Biochemist: The target is the immunity protein Imm33 domain-containing protein from Priestia megaterium.

Target sequence: MDYYFNTLVTVSNDILERNEFNFLLKDKPNEPNDSGWVIFSGYEEDEFTSHPDNFQVVALGVVLNVDDSILAFINESPLCAYERNEFGKFDRIHDYDWETYLSE

Starting minibinder: MRRRRYEAIERYLKGRKIVREYMEAASSDEDLLERAVELGKEEFPELAEEIESIKKEIEKIKDPKLRRAATIFLLSKIVYGVLKR

Predicted complex (target, then binder):
């Protein structure tokens, strides 16, 4: 069986409008079948991301229909971040600043 | 600037972490609802009556999966409201 259709990811609704995504971050799962992936178009603003109703949980297959390049790193351990470069390929952000996330 | 975009994304992830911490600390779906309502009344006392009304609506939901989802959504709205300030 293809595990990718049983894997759940969180997506910004802006991805659906634009039919593209340019940032991915992997967080610790919140639910048993949540992969921890949170996927963004890259054009979201502070106001957009402040509202949980602007995001939804979908099967990974929905994302793969848009762009399947994430398969190369889908099993990476949290915490990690990827950004699409000028050539259209995702690069890991090795110097991503997790300070806000880690602060108490 | 690139910093602004990262801040929006990081704030979103911070909210996910806080929601997860509440979910891990709660002993039941009912306890999670009580904790969410307590946070909301503490942080937004001007909304206390609205929050209590929403709690009562959630308690009326018969499907336990839907009730849990509504509880998590209420908690999320409160947590992200706090972070937005």
């Amino acid at each position: 069986m293809d595990y990718y259709f049983n894997t759940l990811v969180t997506v910004s609704n802006d991805i659906l409008e634009r039919n593209e995504f340019n940032f991915l971050l992997k967080d610790k799962p919140n639910e048993p079948n949540d992969s921890g992936w949170v996927i963004f178009s890259g054009y979201e603003e502070d106001e957009f991301t402040s509202h949980p109703d602007n995001f939804q949980v979908v099967a990974l297959g929905v994302v793969l229909n848009v762009d399947d390049s994430i398969l190369a790193f889908i099993n990476e351990s949290p915490l990690c971040a990827y950004e699409r470069n000028e050539f259209g390929k995702f690069d890991r952000i090795h110097d991503y600043d997790w300070e806000t996330y880690l602060s108490e | 600037m690139r910093r602004r975009r990262y801040e929006a994304i990081e704030r979103y992830l911070k909210g996910r972490k806080i929601v997860r911490e509440y979910m891990e600390a709660a002993s039941s779906d009912e306890d999670l609802l009580e904790r969410a309502v307590e946070l909301g009344k503490e942080e937004f006392p001007e909304l206390a009556e609205e929050i209590e009304s929403i709690k009562k609506e959630i308690e009326k939901i018969k499907d336990p999966k839907l009730r849990r989802a509504a509880t998590i959504f209420l908690l999320s709205k409160i947590v992200y409201g706090v972070l937005k300030r």

Structural biologist: All structures and outcomes here are computed, and no experiment supports them.

Biochemist: The first trial changes the binder by Ile9Val/Tyr12Phe/Tyr80Phe. What happens?

Structural biologist: In helix 1, Ile9 packs against the target's Phe23, Leu25 and Phe40, and Tyr12 against its Val38 and Phe55. Tyr80, in helix 4, rests on target Pro52. The set is predicted to be helpful and becomes the best design so far. Val9 keeps the same partners, Phe12 adds target Thr10 and Phe40, and Phe80 adds Ser50. Shedding hydroxyls may let the rings settle against nonpolar surface, though no change is tested alone.

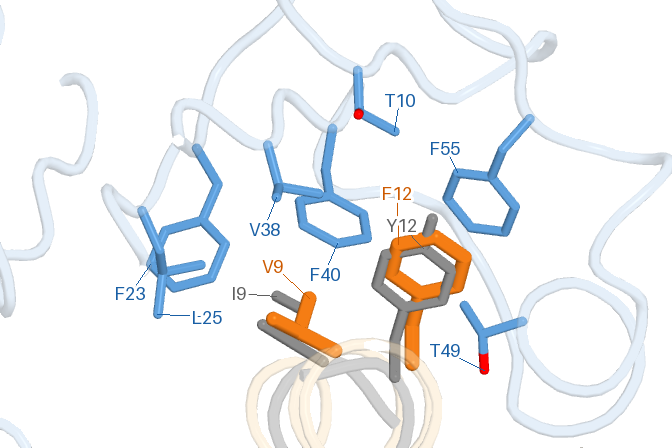
Tyr12Phe and Ile9Val near target Phe23, Val38, Phe40 and Phe55, with old side chains gray, new ones orange and target residues blue. Dashes in these pictures mark polar contacts in a single prediction; the text follows the consensus of the predictions, so the two can differ.

Biochemist: From there, what about Ala8Tyr/Phe12Leu/Phe80Tyr?

Structural biologist: Ala8 sits against the target's Glu45 and Thr49, with backbone hydrogen bonds to Asp46 and Thr49, and both phenylalanines lie as just described. This scores far below the best design so far. Tyr8 touches only target Asp46, Leu12 only Phe55 and Tyr80 only Pro52, so thinner packing is a likely cause.

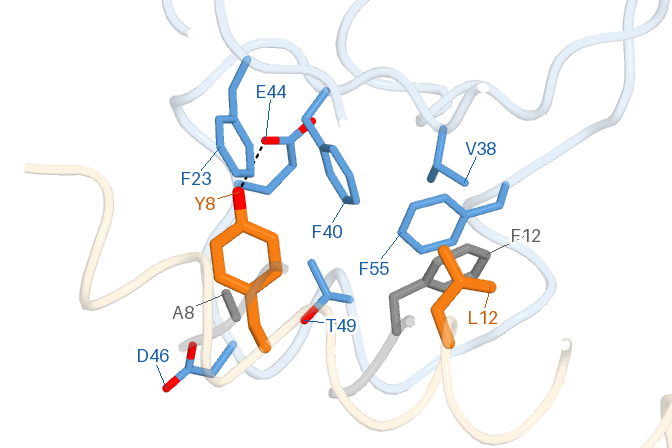
Ala8Tyr and Phe12Leu beside target Val38, Phe40, Asp46, Thr49 and Phe55.

Biochemist: And Lys17Gly/Ser76Gln/Phe80Leu?

Structural biologist: Lys17 lies along target Tyr101 and hydrogen-bonds to its backbone, while Ser76 and Phe80 share target Pro52. The changes are predicted to destabilize the complex severely. Gly17 has no lasting contact, Gln76 only grazes Pro52, and Leu80 misses Ser50. Glycine may also loosen the helix.

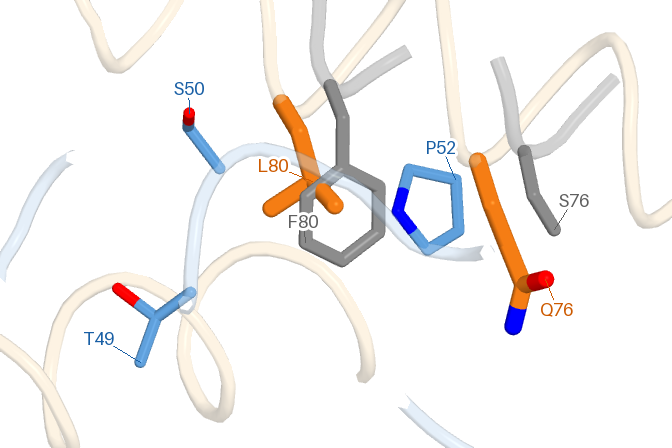
Phe80Leu and Ser76Gln beside target Thr49, Ser50 and Pro52.

Biochemist: How does Val9Thr/Phe12Trp/Arg20Gln fare?

Structural biologist: Val9 and Phe12 cover the target's hydrophobic strands. Arg20 forms a salt bridge with target Asp27 and hydrogen bonds with Asn30, Tyr101 and the Lys28 backbone. The variant scores far below, with no reliable placement on the target. New contacts cannot be read, but added polarity at 9, bulk at 12 and lost charge at 20 are all suspects.

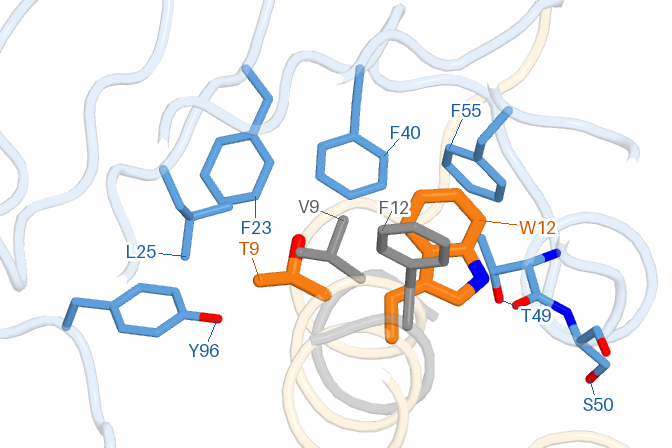
Phe12Trp and Val9Thr, overlaid on the earlier pose, near target Phe23, Leu25, Phe40 and Phe55.

Biochemist: Next is Ala8Lys/Met23Phe/Ala70Lys.

Structural biologist: Ala8 sits by target Thr49, Met23 rests on the target's Asn30 and Glu31, and Ala70 has no steady partner. The combination is predicted to be very harmful. Lys8 touches only target Asp46, losing alanine's backbone bonds, Phe23 adds target Pro32, and Lys70 stays free. The binder's Arg11, Arg16 and Lys17 also lose packing, but the responsible change is unclear.

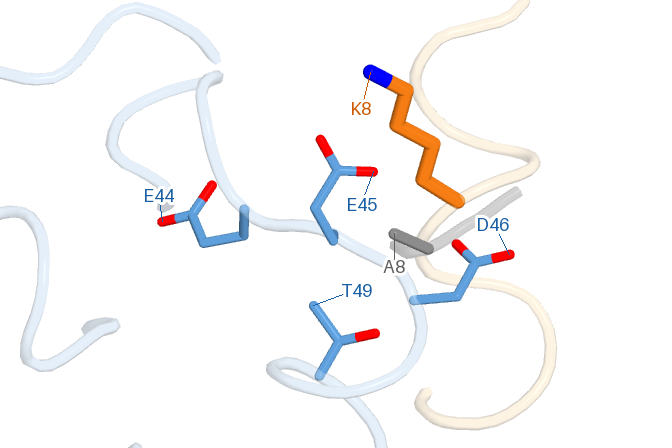
Ala8Lys beside target Glu44, Glu45, Asp46 and Thr49.

Biochemist: What does Glu10Leu/Phe12Leu/Phe80Val do?

Structural biologist: Glu10 hydrogen-bonds to target Tyr96, while Phe12 covers the strands and Phe80 the target's Ser50 and Pro52. The result scores below the best design so far. Leu10 trades its bond for packing on target Trp98 and Tyr101, Leu12 keeps just Phe40 and Phe55, and Val80 just Pro52. The smaller side chains probably cover less than the rings.

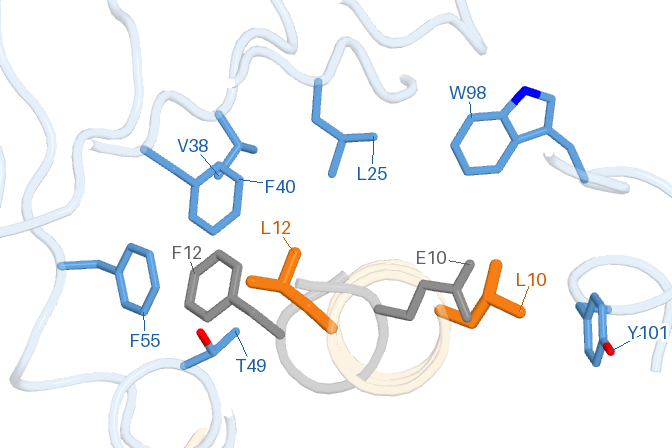
Phe12Leu and Glu10Leu near target Phe40, Phe55, Trp98 and Tyr101.

Biochemist: And Arg11Leu/Phe12Met/Lys17Leu?

Structural biologist: Arg11 packs and hydrogen-bonds at target Ser50, Phe12 lies on the strands, and Lys17 holds target Tyr101. This is predicted to be very harmful, and its docking is too uncertain to interpret. Removing positive charges facing an acidic target could matter, as could losing the ring.

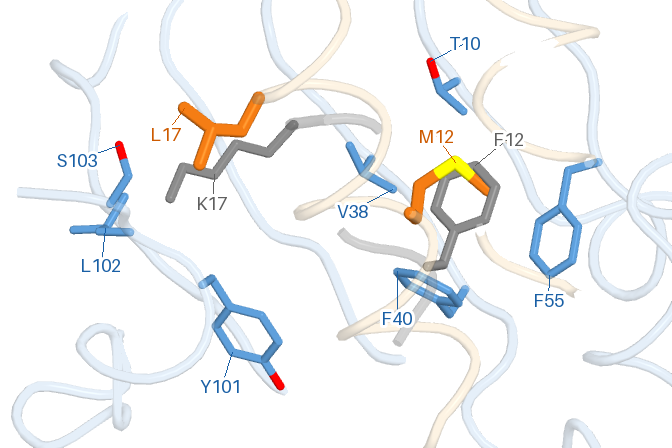
Phe12Met and Lys17Leu near target Val38, Phe40, Phe55 and Tyr101.

Biochemist: What about Ala8Arg/Arg11Thr/Lys17Arg?

Structural biologist: These residues meet the target's Thr49, Ser50 and Tyr101, respectively. Together the changes are predicted to destabilize the complex. Arg8 reaches the backbone of target Gly42 and Glu44, but Thr11 hardly meets Ser50, and Arg17 keeps the Tyr101 bond without the packing. The binder's Val9 and Phe12 lose some hydrophobic contact too, which may outweigh the new bonds.

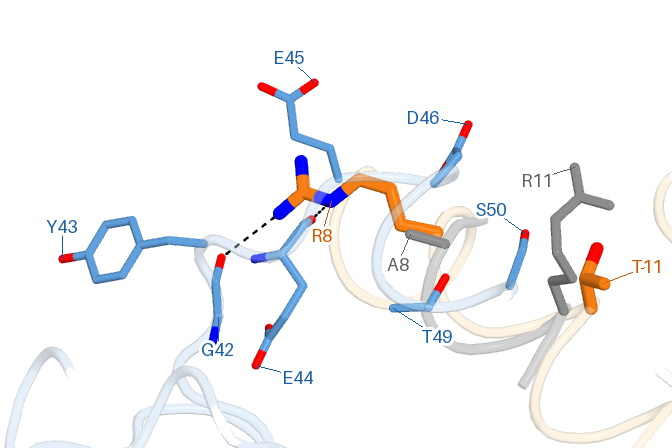
Ala8Arg and Arg11Thr beside target Gly42, Glu44, Glu45, Thr49 and Ser50.

Biochemist: Now Arg11Gly/Lys17Ile/Arg20Gln.

Structural biologist: Arg11 bonds to target Ser50, Lys17 to Tyr101, and Arg20 to Asp27 and its neighbors. The variant scores far below and has no trustworthy pose. All the changes remove positive charge, plausibly weakening the predicted attraction to the target.

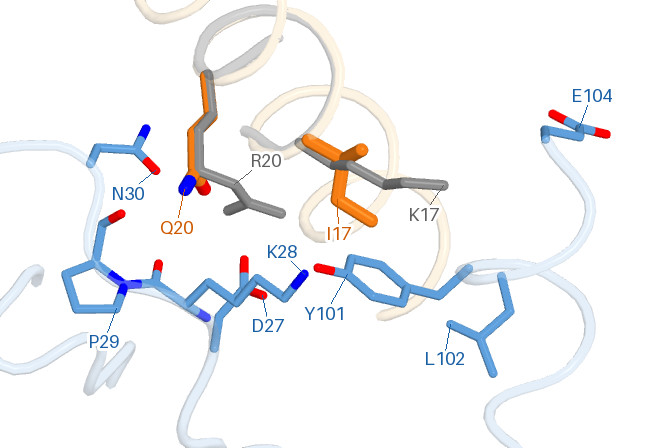
Arg20Gln and Lys17Ile, overlaid on the earlier pose, near target Asp27, Lys28, Asn30 and Tyr101.

Biochemist: How about Ala8Glu/Phe12Tyr?

Structural biologist: Ala8 borders the target's acidic Glu45 and Asp46, and Phe12 touches its Thr10, Val38, Phe40 and Phe55. The pair is predicted to be harmful. Tyr12 retains only Val38 and Phe55, as in the starting design, while Glu8 lies against those acids. An awkward hydroxyl and charge repulsion could each contribute.

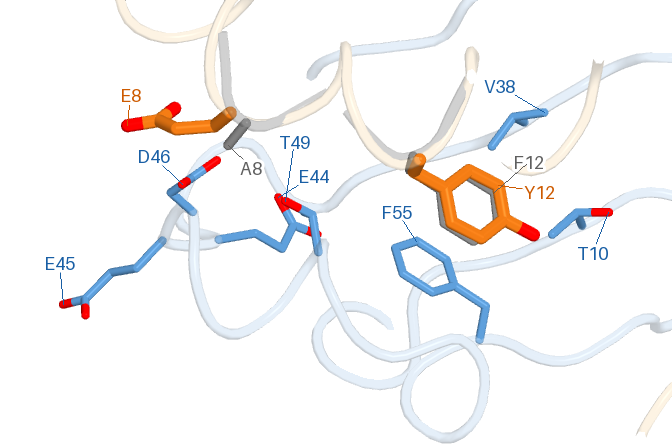
Phe12Tyr and Ala8Glu near target Val38, Glu45, Asp46 and Phe55.

Biochemist: And Arg3His/Lys84Glu?

Structural biologist: Arg3, in the opening loop, has no steady contact. Lys84, in helix 4, forms a salt bridge with target Glu47, hydrogen-bonds to His51 and packs on Ser50. This scores below the best design so far. His3 remains free and Glu84 merely brushes Ser50, making the charge reversal the likelier cause.

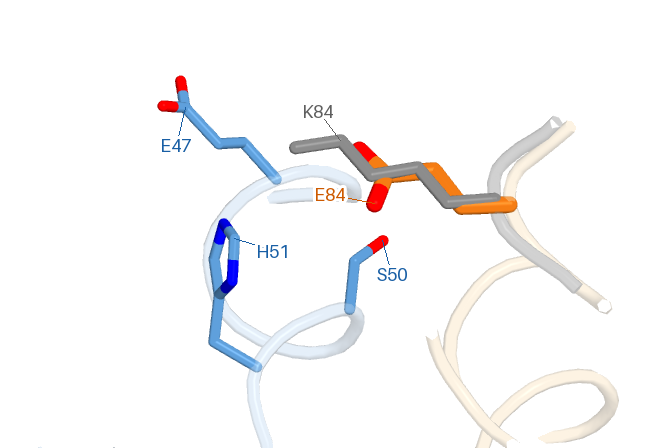
Lys84Glu beside target Glu47, Ser50 and His51.

Biochemist: What follows from Val9Leu/Arg16Asn/Phe73Asp?

Structural biologist: Val9 sits on the strands, Arg16 forms salt bridges with the target's Asp27 and Asp34, and Phe73 covers its Pro52 and Asp53. The set is predicted to be strongly destabilizing, and no dependable pose emerges. Asparagine cannot make those salt bridges, and Asp73 might repel target Asp53. Leucine's own effect is unknown.

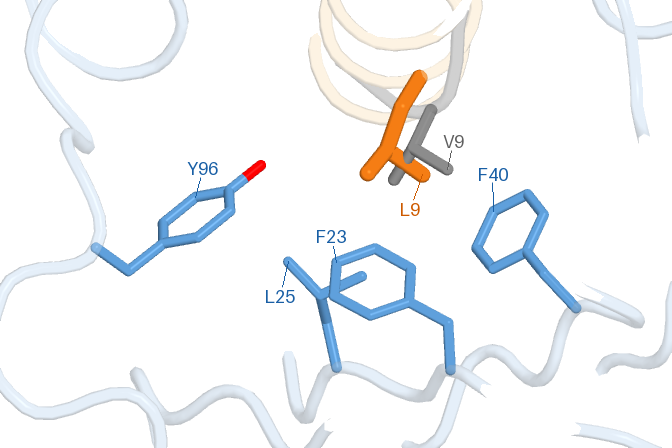
Val9Leu, overlaid on the earlier pose, near target Phe23, Leu25, Phe40 and Tyr96.

Biochemist: Next comes Val9Ile/Glu10Asp/Ser76Ala.

Structural biologist: Val9 touches the target's Phe23, Leu25 and Phe40, Glu10 bonds to Tyr96, and Ser76 rests on Pro52. This is predicted to stabilize the complex and becomes the best design so far. Ile9 keeps Phe23 and Phe40, and Asp10 and Ala76 keep their predecessors' partners. Elsewhere, the binder's Leu13 gains target Tyr96 and Lys17 bonds to the Glu104 backbone. Alanine favors helices, but the contacts offer no clear explanation.

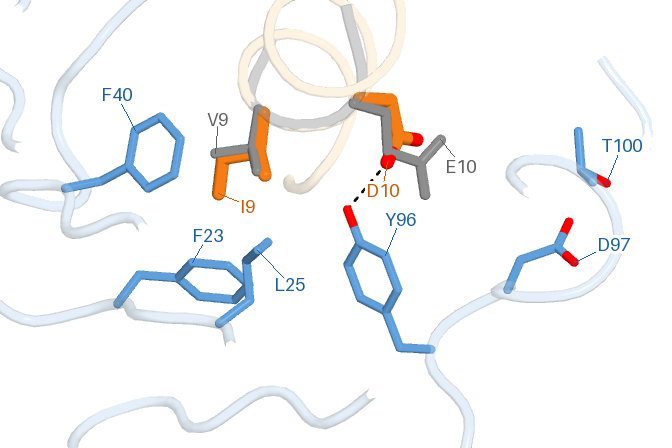
Val9Ile and Glu10Asp near target Phe23, Leu25, Phe40 and Tyr96.

Biochemist: On that design, what does Ala8Lys/Glu24Val do?

Structural biologist: Ala8 packs against the target's Glu45, Asp46 and Thr49, and Glu24 forms a salt bridge with its Lys28. The pair is predicted to be harmless, scoring about level, and is not carried forward. Lys8 keeps its backbone bond to target Thr49 and adds one to the Glu44 backbone, while Val24 loses contact. So lysine can fit at 8, and its poor showing earlier may reflect the accompanying changes or the background.

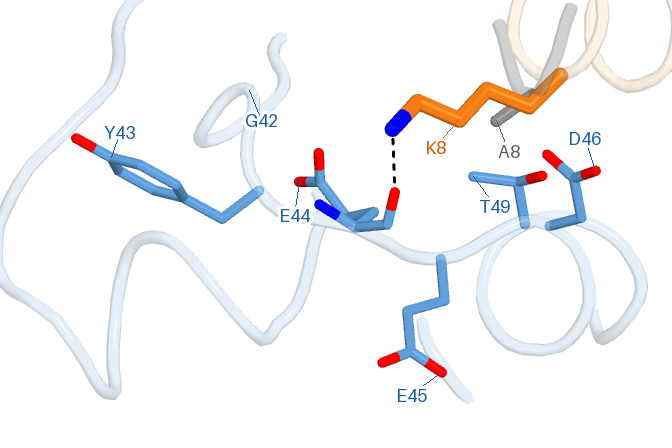
Ala8Lys beside target Glu44, Glu45, Asp46 and Thr49.

Biochemist: And Arg3His/Val19Ser/Arg68Glu?

Structural biologist: Arg3 skims the target's Asp95 and Asp97, Val19 skims Asn30, and Arg68 forms a salt bridge with Glu31. The variant scores far below, without a credible docked position. Glu68 would face another acid, and Ser19 might weaken the binder's fold, but both ideas are tentative.

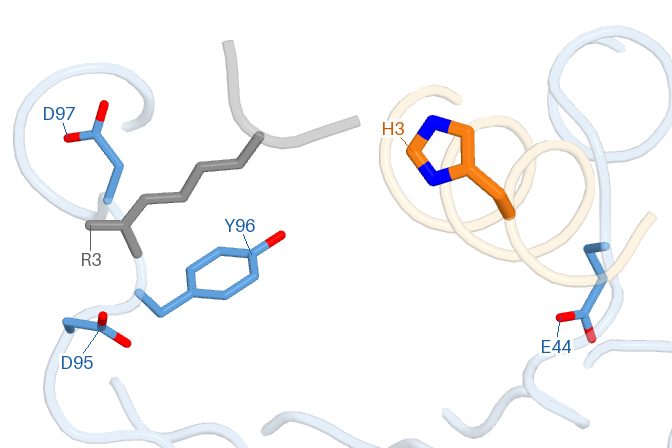
Arg3His, overlaid on the earlier pose, near target Asp95, Tyr96 and Asp97.

Biochemist: What about Tyr6Trp/Arg16Ile/Lys84Phe?

Structural biologist: Tyr6 packs on the target's Phe23, Ile93 and Tyr96. Arg16 pairs with its Asp27 and Asp34, and Lys84 with Glu47. These changes are predicted to be very harmful. The binder shifts: Trp6 leaves target Phe23, Ile16 only grazes Thr10 and Val38, and Phe84 lies on Thr49 and Ser50. The new packing apparently cannot replace the salt bridges.

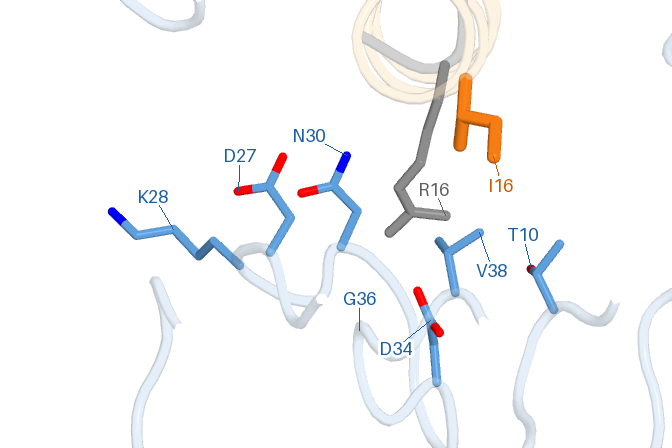
Arg16Ile near target Thr10, Asp27, Asp34 and Val38.

Biochemist: How does Leu13Met/Phe73Met fare?

Structural biologist: Leu13 touches the target's Leu25, Tyr96 and Tyr101, and Phe73 its Pro52 and Asp53. The pair scores above the best design so far and replaces it. Met13 gives up target Tyr96 but adds Asp27 and Val38, while Met73 keeps only Pro52. The binder's Tyr6 and Arg11 gain hydrogen bonds to target Asp95 and Ser50, respectively. Flexible methionine may fit the surface more closely, though neither change is isolated.

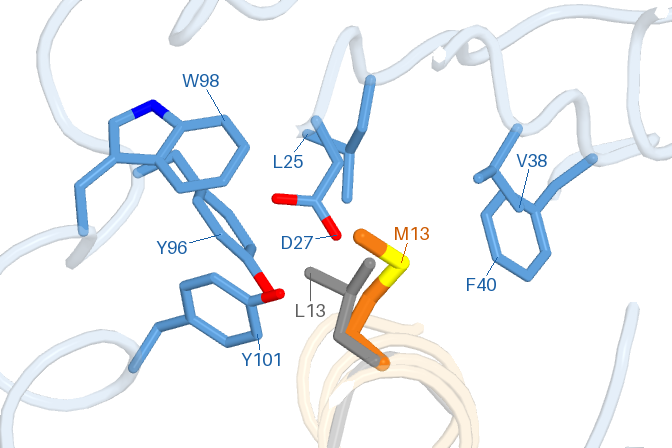
Leu13Met among target Leu25, Asp27, Val38, Tyr96 and Tyr101.

Biochemist: And from there, Arg5His/Asp10Tyr/Arg20Lys?

Structural biologist: Arg5 brushes target Gly42, Asp10 bonds to Tyr96, and Arg20 engages Asp27, Lys28, Asn30 and Tyr101. The set is predicted to destabilize the complex greatly. His5 packs on target Gly42, and Tyr10 leaves Tyr96 for Tyr101. Lys20 keeps the salt bridge but loses the hydrogen bonds to Asn30 and Tyr101, suggesting that arginine's branched tip matters beyond its charge.

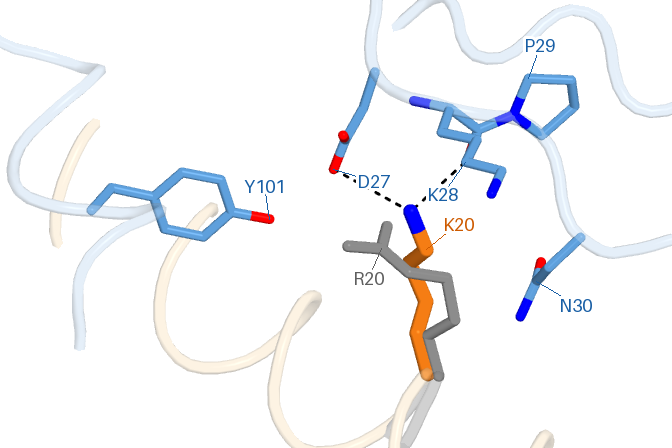
Arg20Lys beside target Asp27, Lys28, Asn30 and Tyr101.

Biochemist: Which design is best overall?

Structural biologist: The one carrying Glu10Asp/Tyr12Phe/Leu13Met/Phe73Met/Ser76Ala/Tyr80Phe, with Ile9 restored. It scores far above the start, with a confidently predicted interface.

Final sequence: MRRRRYEAIDRFMKGRKIVREYMEAASSDEDLLERAVELGKEEFPELAEEIESIKKEIEKIKDPKLRRAATIMLLAKIVFGVLKR

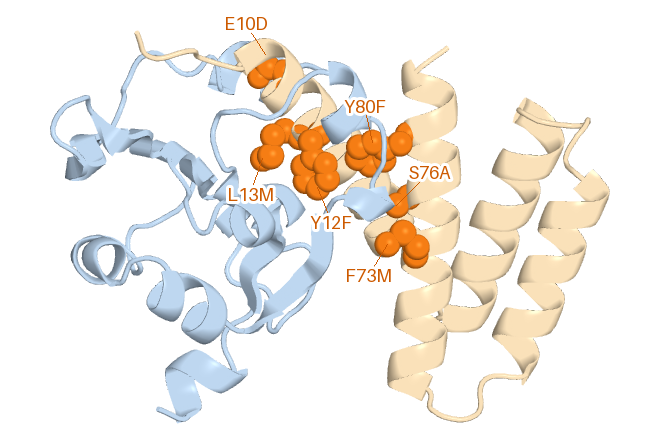
The whole final complex, with the target pale blue, the binder pale orange and side chains that differ from the start as orange spheres.

Biochemist: So what does this target want from a binder?

Structural biologist: The predictions favor a hydrophobic face on helix 1, with Tyr6, isoleucine or valine at 9, Phe12 and Met13 covering the target's Phe23, Leu25, Val38, Phe40 and Phe55. Around it, they favor Arg16 and Arg20 at target Asp27 and its loop, Arg11 at Ser50, Lys17 at Tyr101, and an acid at 10 bonding to Tyr96. On helix 4, they favor nonpolar Met73, Ala76 and Phe80 around target Pro52, with Arg68 and Lys84 pairing with target Glu31 and Glu47.

They disfavor designs that remove or reverse those positive charges, replace the phenylalanines at 12 and 80, or put an acid at 8, where alanine serves and lysine can be tolerated. Since the changes come in groups, each single preference remains an inference.